# Mutations in a minibinder against a NadR/Ttd14 AAA domain

The target is a NadR/Ttd14 AAA domain-containing protein from Comamonadaceae.

Target sequence: MKIAILGAESTGKTTLARAMQTALQQDHGQAVWVPEALRDWCVRRGRTPRPQEQQEIALAQAQAIDSAGPGYLLADTTPLMTAVYSDVIFGDQSLYRFALEHHTCFELTLLTDTDLPWVADGEQRGGPYWRTAVDRRLRQVLAQQALHYVLIQGHGEARTANALKALGRHPGAAQHAPDPACLLNRPA

Starting binder: MTKEEEEDAFFDSIMEEMKEKFAELAEREDLSPEEREAEEDKLLKERHAMIREYDEFREENRRQ

Structure prediction before any mutation:
Amino acid sequence: MKIAILGAESTGKTTLARAMQTALQQDHGQAVWVPEALRDWCVRRGRTPRPQEQQEIALAQAQAIDSAGPGYLLADTTPLMTAVYSDVIFGDQSLYRFALEHHTCFELTLLTDTDLPWVADGEQRGGPYWRTAVDRRLRQVLAQQALHYVLIQGHGEARTANALKALGRHPGAAQHAPDPACLLNRPA
Amino acid sequence: MTKEEEEDAFFDSIMEEMKEKFAELAEREDLSPEEREAEEDKLLKERHAMIREYDEFREENRRQ
């Protein structure tokens, strides 16, 4: 089951993705966290991307998501986030077609809210303006494309619990219930 | 300078100029929330226009 975790900067996507992975591994054994390709790209290059470099980052993110094995997959961002960043930061909308086509692989989309404090983080020096601009554009795109998502609010463990509740209510999660024939094979 | 170095210098110049303008706007205390949003939108449009100039510069540079 592939789960997308979207959100602007300082909304706790990575913390949430890793906490959900831990919880799902304890319950069902197979849960994979796919990290944000942009983060690794910035570390390798020692800088933030230029407009023409966004396509390779979106492709790398898609490939990492598509290469994951069975079980739960928690995508810590997706090509759709790269498309939104490129749109807001560079005014370049060319990635949306690829990103929206790829997004169909996710059974559940979670949106991390801006209800956490904004924190300056390395190469992201735009202040709270850029978080607001990205969050606004992301919500506009999700609405315009009629993409269903669950807004994840709260702090710390409560935020993780809210995300796990969203997953438990999803129809795909119900399909993991034990087979009635399997129950008949148990004593009592 | 190599073509890549020229393109990098162009891009870095744009980003530094726009960072300064956004920082100056953030320091203003005389704006209503609505006025601040309008000024931010103007700067964002200016930033995108300058990035289109960078894209055109790269395209011309690659034809040479």
């Amino acid at each position: 089951m592939k789960i997308a975790i979207l959100g602007a900067e300082s909304t706790g996507k990575t913390t949430l993705a890793r906490a959900m992975q831990t919880a799902l591994q304890q319950d069902h054994g197979q849960a994979v966290w796919v990290p944000e390709a942009l983060r690794d790209w910035c570390v390798r290059r020692g800088r933030t991307p230029r407009p023409q470099e966004q396509q390779e980052i979106a492709l790398a993110q898609a490939q990492a998501i598509d290469s994951a094995g069975p079980g739960y997959l928690l995508a810590d961002t997706t090509p759709l986030m790269t498309a939104v960043y490129s749109d807001v930061i560079f005014g370049d909308q060319s990635l949306y077609r690829f990103a929206l086509e790829h997004h169909t692989c996710f059974e559940l989309t979670l949106l991390t809210d801006t209800d956490l404090p904004w924190v300056a983080d390395g190469e992201q020096r735009g202040g709270p303006y850029w978080r607001t601009a990205v969050d606004r554009r992301l919500r506009q795109v999700l609405a315009q494309q009629a993409l269903h998502y669950v807004l994840i609010q709260g702090h710390g463990e409560a935020r993780t619990a809210n995300a796990l509740k969203a997953l438990g209510r999803h129809p795909g999660a119900a399909q993991h219930a034990p087979d009635p024939a399997c129950l008949l094979n148990r004593p009592a | 300078m190599t073509k890549e170095e020229e393109e990098d210098a162009f891009f870095d110049s744009i980003m530094e100029e726009m960072k300064e303008k956004f920082a100056e706007l953030a320091e203003r205390e005389d704006l209503s929330p609505e006025e601040r949003e309008a000024e931010e939108d103007k700067l964002l449009k200016e930033r995108h226009a300058m990035i289109r100039e960078y894209d055109e510069f790269r395209e011309e540079n690659r034809r040479q």

All structures and changes in binding described here are computed, not measured.

## 1. D12P+E37F

Binder D12, in helix 1, forms a salt bridge with target R50, and E37, in helix 2, forms one with target R136. The D12P+E37F variant is predicted to bind far worse than the starting baseline. No reliable pose emerges. Proline may disrupt helix 1, but the effects of the two mutations cannot be separated.

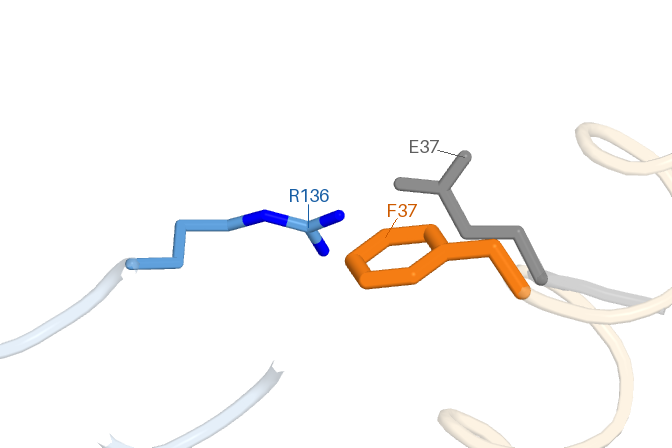
E37F near target R136, overlaid on the earlier pose, with the old side chain gray, the new one orange and target residues blue. Each close-up shows one of several predicted models, with close polar atoms joined by dashes; the text follows the consensus of the predictions, so the two can differ.

## 2. D55K

Binder D55, in helix 2, only grazes target P51. Taken alone, D55K may well tighten predicted binding. The lysine lies against P51 and forms a salt bridge with target D92, so replacing a negative charge with a long, positive side chain likely suits this acidic spot. D55K enters the baseline.

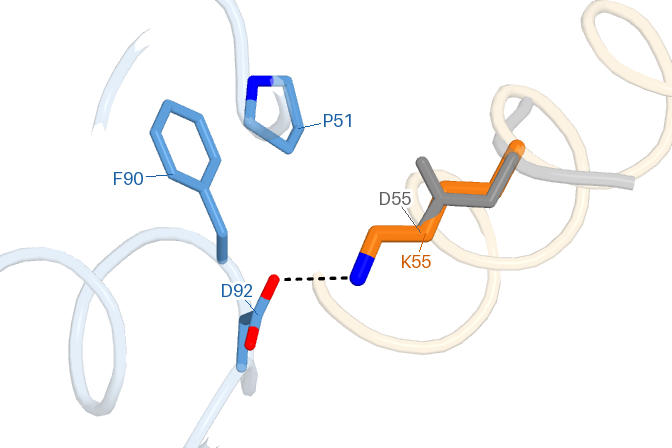
D55K with target P51, F90 and D92.

## 3. F22A+E37M

Binder F22, in helix 1, rests against target Y129 and W130, while E37 pairs with target R136. Given F22A+E37M, predicted binding drops. A22 only brushes target G126, and M37 scarcely reaches R136. Binder D41 picks up a salt bridge to R136 and binder R47 settles against target I89, apparently without making up for the lost contacts.

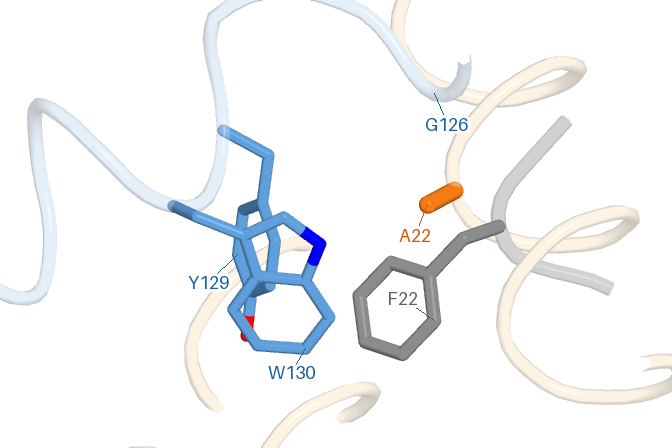
F22A with target G126, Y129 and W130.

## 4. L44F

Binder L44, in helix 2, contacts target W130. The L44F variant is predicted to bind far worse. The phenylalanine touches W130 and target A133, but binder E40 loses target Y129. The rigid ring may fit poorly enough to disturb neighboring packing.

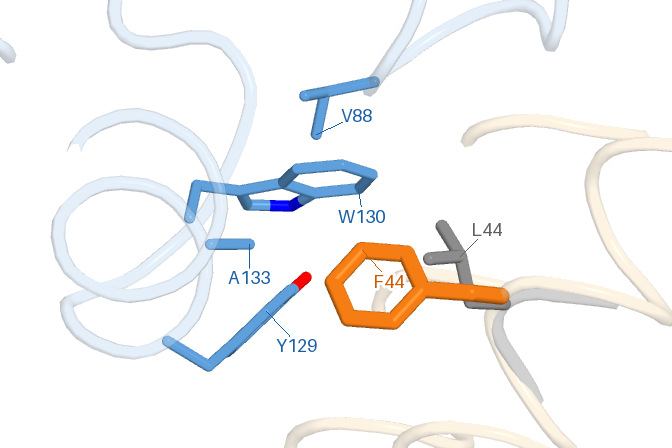
L44F with target V88, Y129, W130 and A133.

## 5. F22Y+I51A

Binder F22 meets target Y129 and W130, and I51, in helix 2, meets target F90. The F22Y+I51A variant is expected to bind far worse. Its placement on the target is uncertain. Either the added hydroxyl or the loss of nonpolar bulk beside F90 could be responsible.

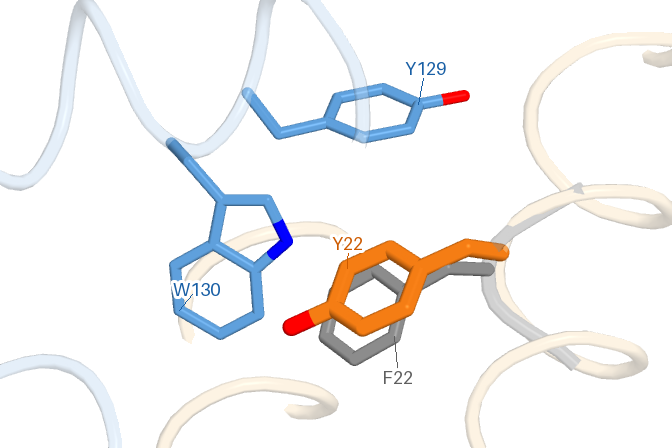
F22Y with target Y129 and W130.

## 6. D12G+R58Y

Binder D12 pairs with target R50, and R58, in helix 2, leans on target Q52. D12G+R58Y may well bind far less tightly than the baseline, as modelled. The binder shifts, and neither new residue keeps a stable target contact. Glycine removes a charge and tends to loosen helices, although the tyrosine may also contribute.

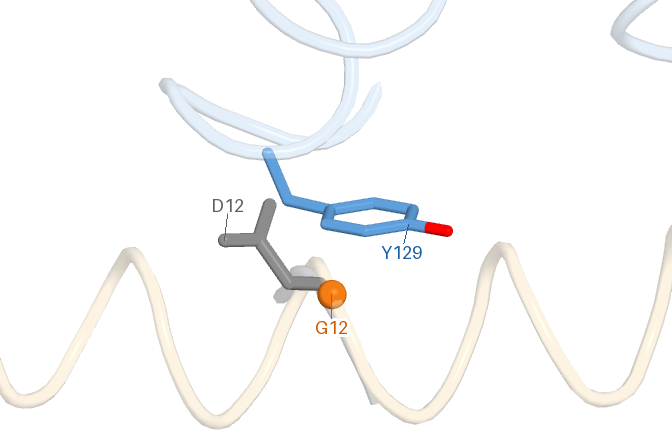
D12G with target Y129, the old binder overlaid on the new pose.

## 7. Y54T

Binder Y54, in helix 2, lies against target P51 and Q52 and hydrogen-bonds to Q52. With Y54T, predicted binding falls sharply. Threonine makes no lasting contact, and binder K55 loses target P51 and D92, though binder D8 gains packing with target R50. The tyrosine's reach and broad ring likely hold this end of the interface together.

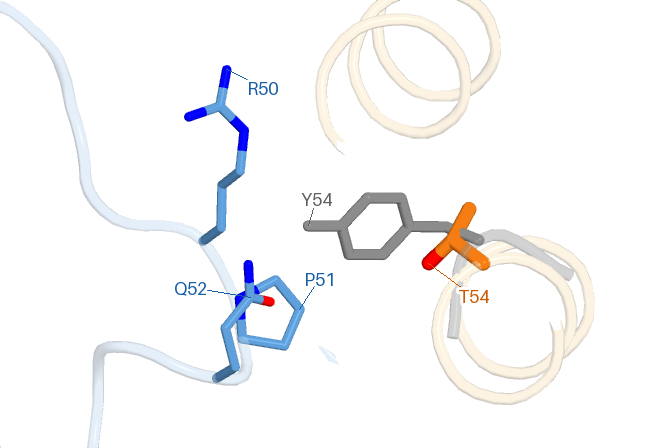
Y54T with target R50, P51 and Q52.

## 8. F22M+H48R

Binder F22 contacts target Y129 and W130. Binder H48, in helix 2, hydrogen-bonds to the backbone of target V88 and G91 and nestles against F90 and G91. The F22M+H48R variant is expected to bind far worse. It has no dependable pose. Arginine may be too long for the histidine's backbone bonds, but the ring at position 22 is lost as well.

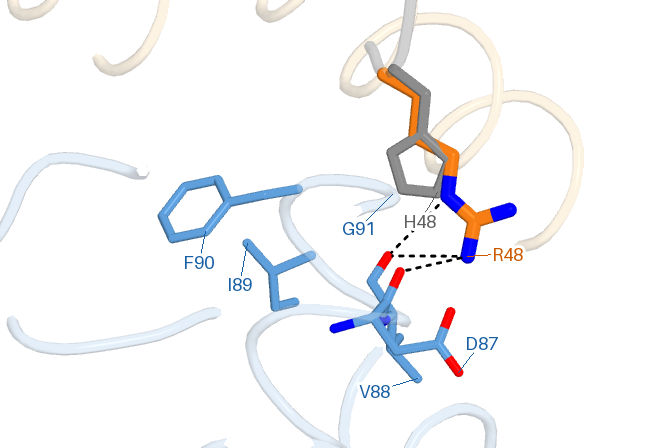
H48R with target D87, V88, I89, F90 and G91.

## 9. E4D+L44V

Binder E4, in helix 1, has no persistent target contact, while L44 touches target W130. The E4D+L44V variant is predicted to bind far worse. D4 also stays free of the target, and V44 meets target Y129 instead of W130. The shorter, beta-branched valine is the likelier cause, though it is not tested alone.

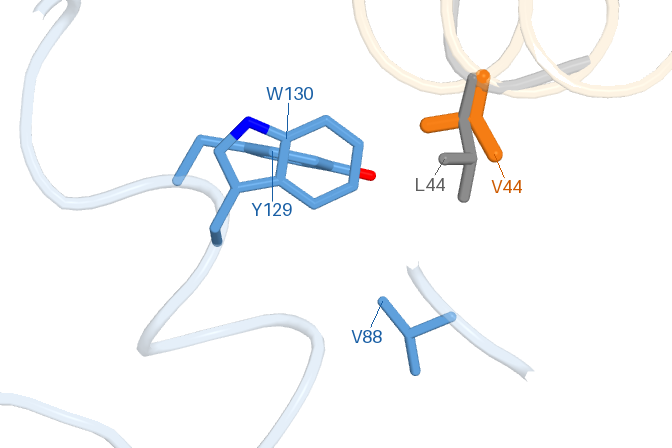
L44V with target V88, Y129 and W130.

## 10. E37D+E40D

Binder E37 pairs with target R136, and E40, also in helix 2, rests on target Y129. E37D+E40D may well bind far less tightly in the prediction. D40 keeps Y129, but D37 hardly reaches R136. Both charges are preserved, so shorter reach or aspartate's weaker preference for helices may explain the result.

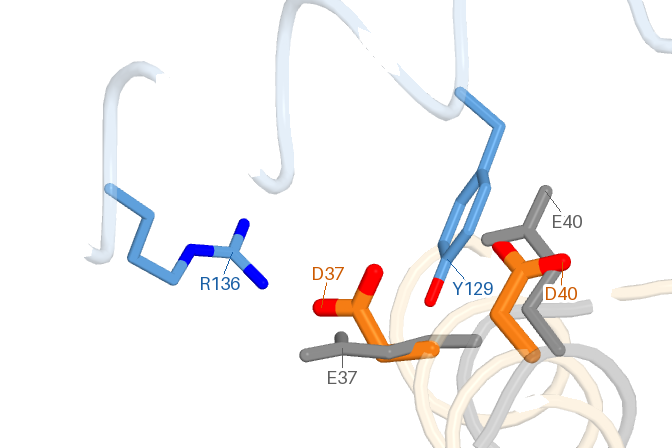
E37D and E40D with target Y129 and R136.

## 11. E40L+L44M

Binder E40 and L44 contact target Y129 and W130, respectively. Given E40L+L44M, computed binding declines. L40 retains Y129, M44 touches both W130 and target V88, and binder D8 gains packing with target R50. These contacts do not explain the decline.

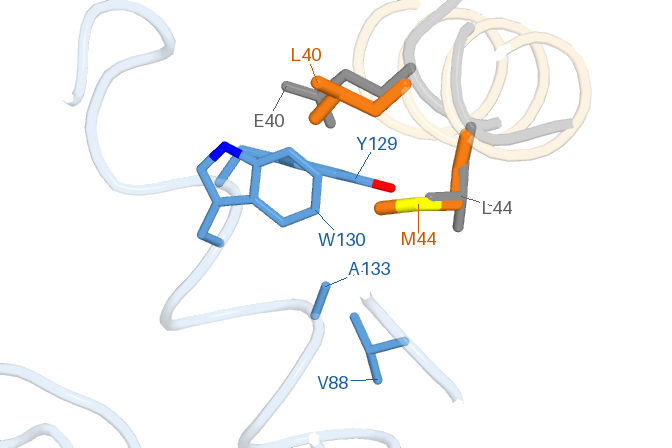
E40L and L44M with target V88, Y129, W130 and A133.

## 12. L44F+H48Q

Binder L44 touches target W130, and H48 bonds to the backbone of target V88 and G91. The L44F+H48Q variant is predicted to bind far worse. No trustworthy pose results. L44F is already strongly unfavorable alone, so this candidate says little about glutamine at position 48.

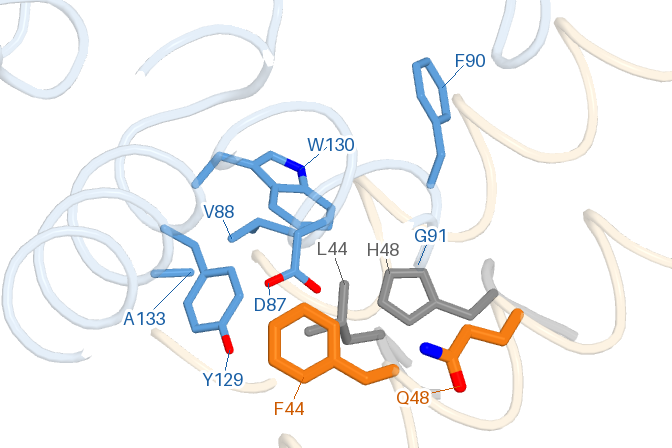
L44F and H48Q with target D87, V88, F90, G91, Y129, W130 and A133.

## 13. E37I+R47Q

Binder E37 pairs with target R136. Binder R47, in helix 2, hydrogen-bonds to the backbone of target I89 and lies against W130. The E37I+R47Q variant is predicted to bind better than the baseline. Q47 preserves both interactions without a charge, while I37 rests against R136, which now forms a salt bridge with binder E40. Binder L44 moves from target W130 to V88. The salt bridge from position 37 thus appears replaceable, although neither mutation can be credited alone. Both join the baseline.

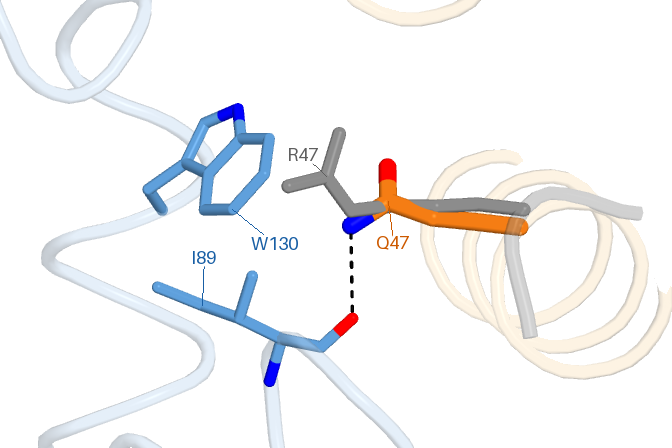
R47Q with target I89 and W130.

## 14. E16D+R58H

Binder E16, in helix 1, makes no consistent target contact, and R58 leans on target Q52. E16D+R58H may well improve predicted binding over the baseline. D16 remains uninvolved, and H58 keeps Q52. Elsewhere, binder K19 gains contact with target W130 and binder Y54 with target R50. A subtle resettling may be the reason, but its source is unresolved. Both mutations are carried forward.

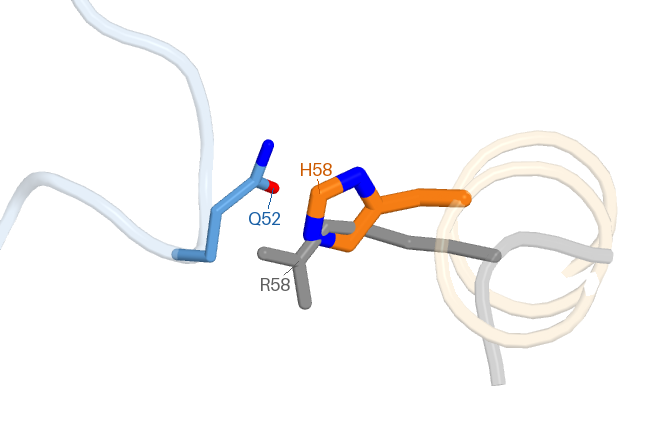
R58H with target Q52.

## 15. F11K+A23K

In helix 1, binder F11 sits against target R50, P51 and F90, and A23 touches target Y129. With F11K+A23K, predicted binding drops steeply. K23 keeps Y129, while K11 retains P51 and hydrogen-bonds to target T48 but gives up R50 and F90. Binder Y54 loses target R50 and its hydrogen bond to target Q52, and binder K55 loses P51. Replacing a ring with a positive charge near R50 plausibly unsettles this cluster, though A23K may contribute.

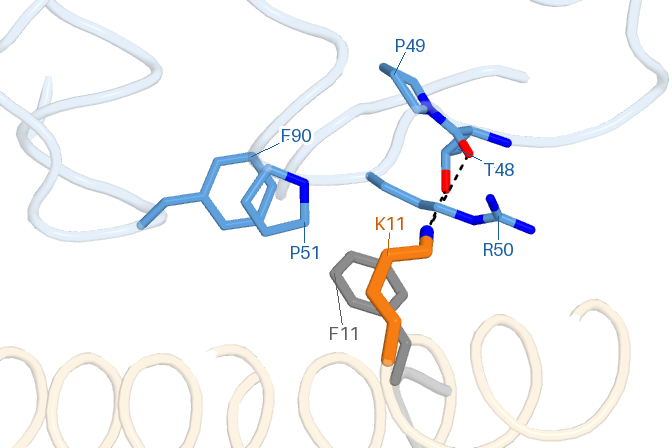
F11K with target T48, P49, R50, P51 and F90.

## 16. I51W

Binder I51 contacts target F90. The I51W variant is predicted to bind about as well as the baseline. Tryptophan keeps F90, reaches target P51 and hydrogen-bonds to the backbone of target I89. Binder E7 gains a hydrogen bond to target Q52, and binder K55 one to the F90 backbone, while binder Y54 loses target R50. The site seems to accept a larger ring without net benefit, and the baseline keeps I51.

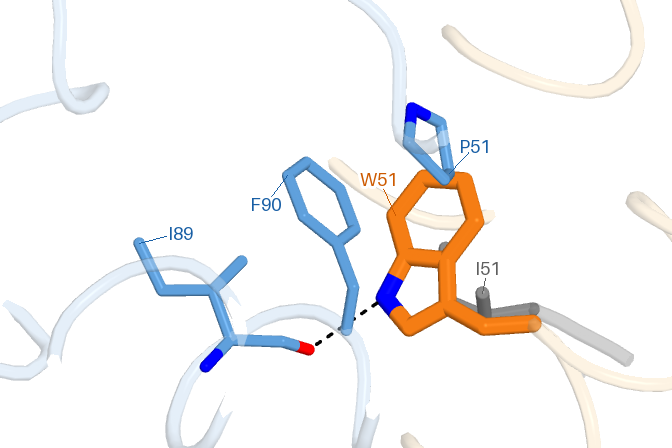
I51W with target P51, I89 and F90.

## 17. M15W+I51L

Binder M15, in helix 1, touches target W130, and I51 touches target F90. The M15W+I51L variant is expected to bind worse than the baseline. L51 keeps F90, and W15 spans target I89, F90 and W130. However, binder K19 loses target Y129 and W130, and binder F22 loses W130. The bulky tryptophan may displace its neighbors, though I51L is not tested separately.

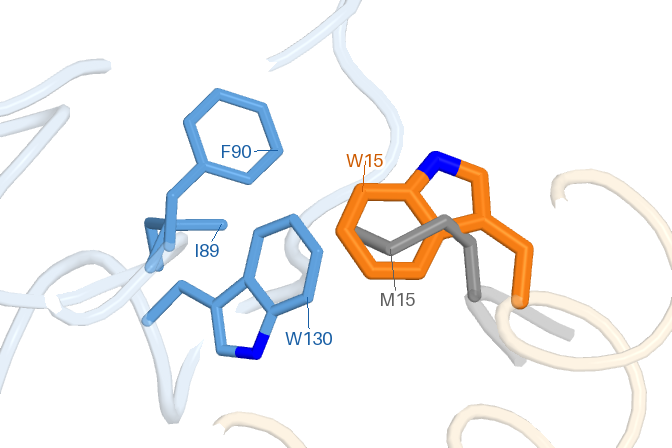
M15W with target I89, F90 and W130.

## The final design

Candidate 14 is the best design overall, carrying E16D+E37I+R47Q+D55K+R58H. It is predicted to bind far better than the starting binder, and its interface is modelled with confidence.

Final binder: MTKEEEEDAFFDSIMDEMKEKFAELAEREDLSPEERIAEEDKLLKEQHAMIREYKEFHEENRRQ

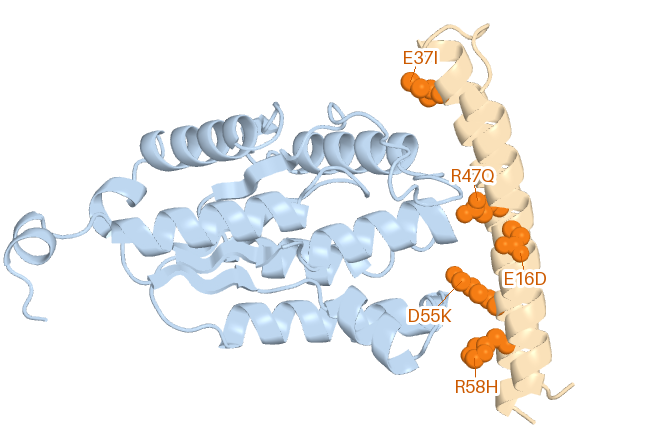
The final complex, with the target pale blue, the binder pale orange and side chains that differ from the start as orange spheres.

## What the predictions favor

Around target R50, P51, Q52 and F90, the predictions favor aromatic binder residues at 11 and 54 and a sizeable nonpolar one at 51. Binder D8 pairs with target R50, H58 rests against target Q52, and lysine at 55, the only isolated improvement, reaches target D92.

The backbone of target V88, I89 and G91 suits hydrogen-bonding side chains, here binder Q47 and H48. Target Y129 and W130 are covered by binder M15, K19, F22 and A23, with leucine preferred nearby at 44. Target R136 is served by nonpolar packing from binder I37 and salt bridges from E40 and D41. Many of these preferences rest on paired mutations and remain tentative.

The clearest changes to avoid are phenylalanine at 44 and threonine at 54. Paired candidates also caution against proline or glycine at 12, lysine at 11, tryptophan at 15, shortened acids at 37 and 40, and replacing F22 or H48. Added contacts do not guarantee better predicted binding, especially when neighboring residues lose theirs.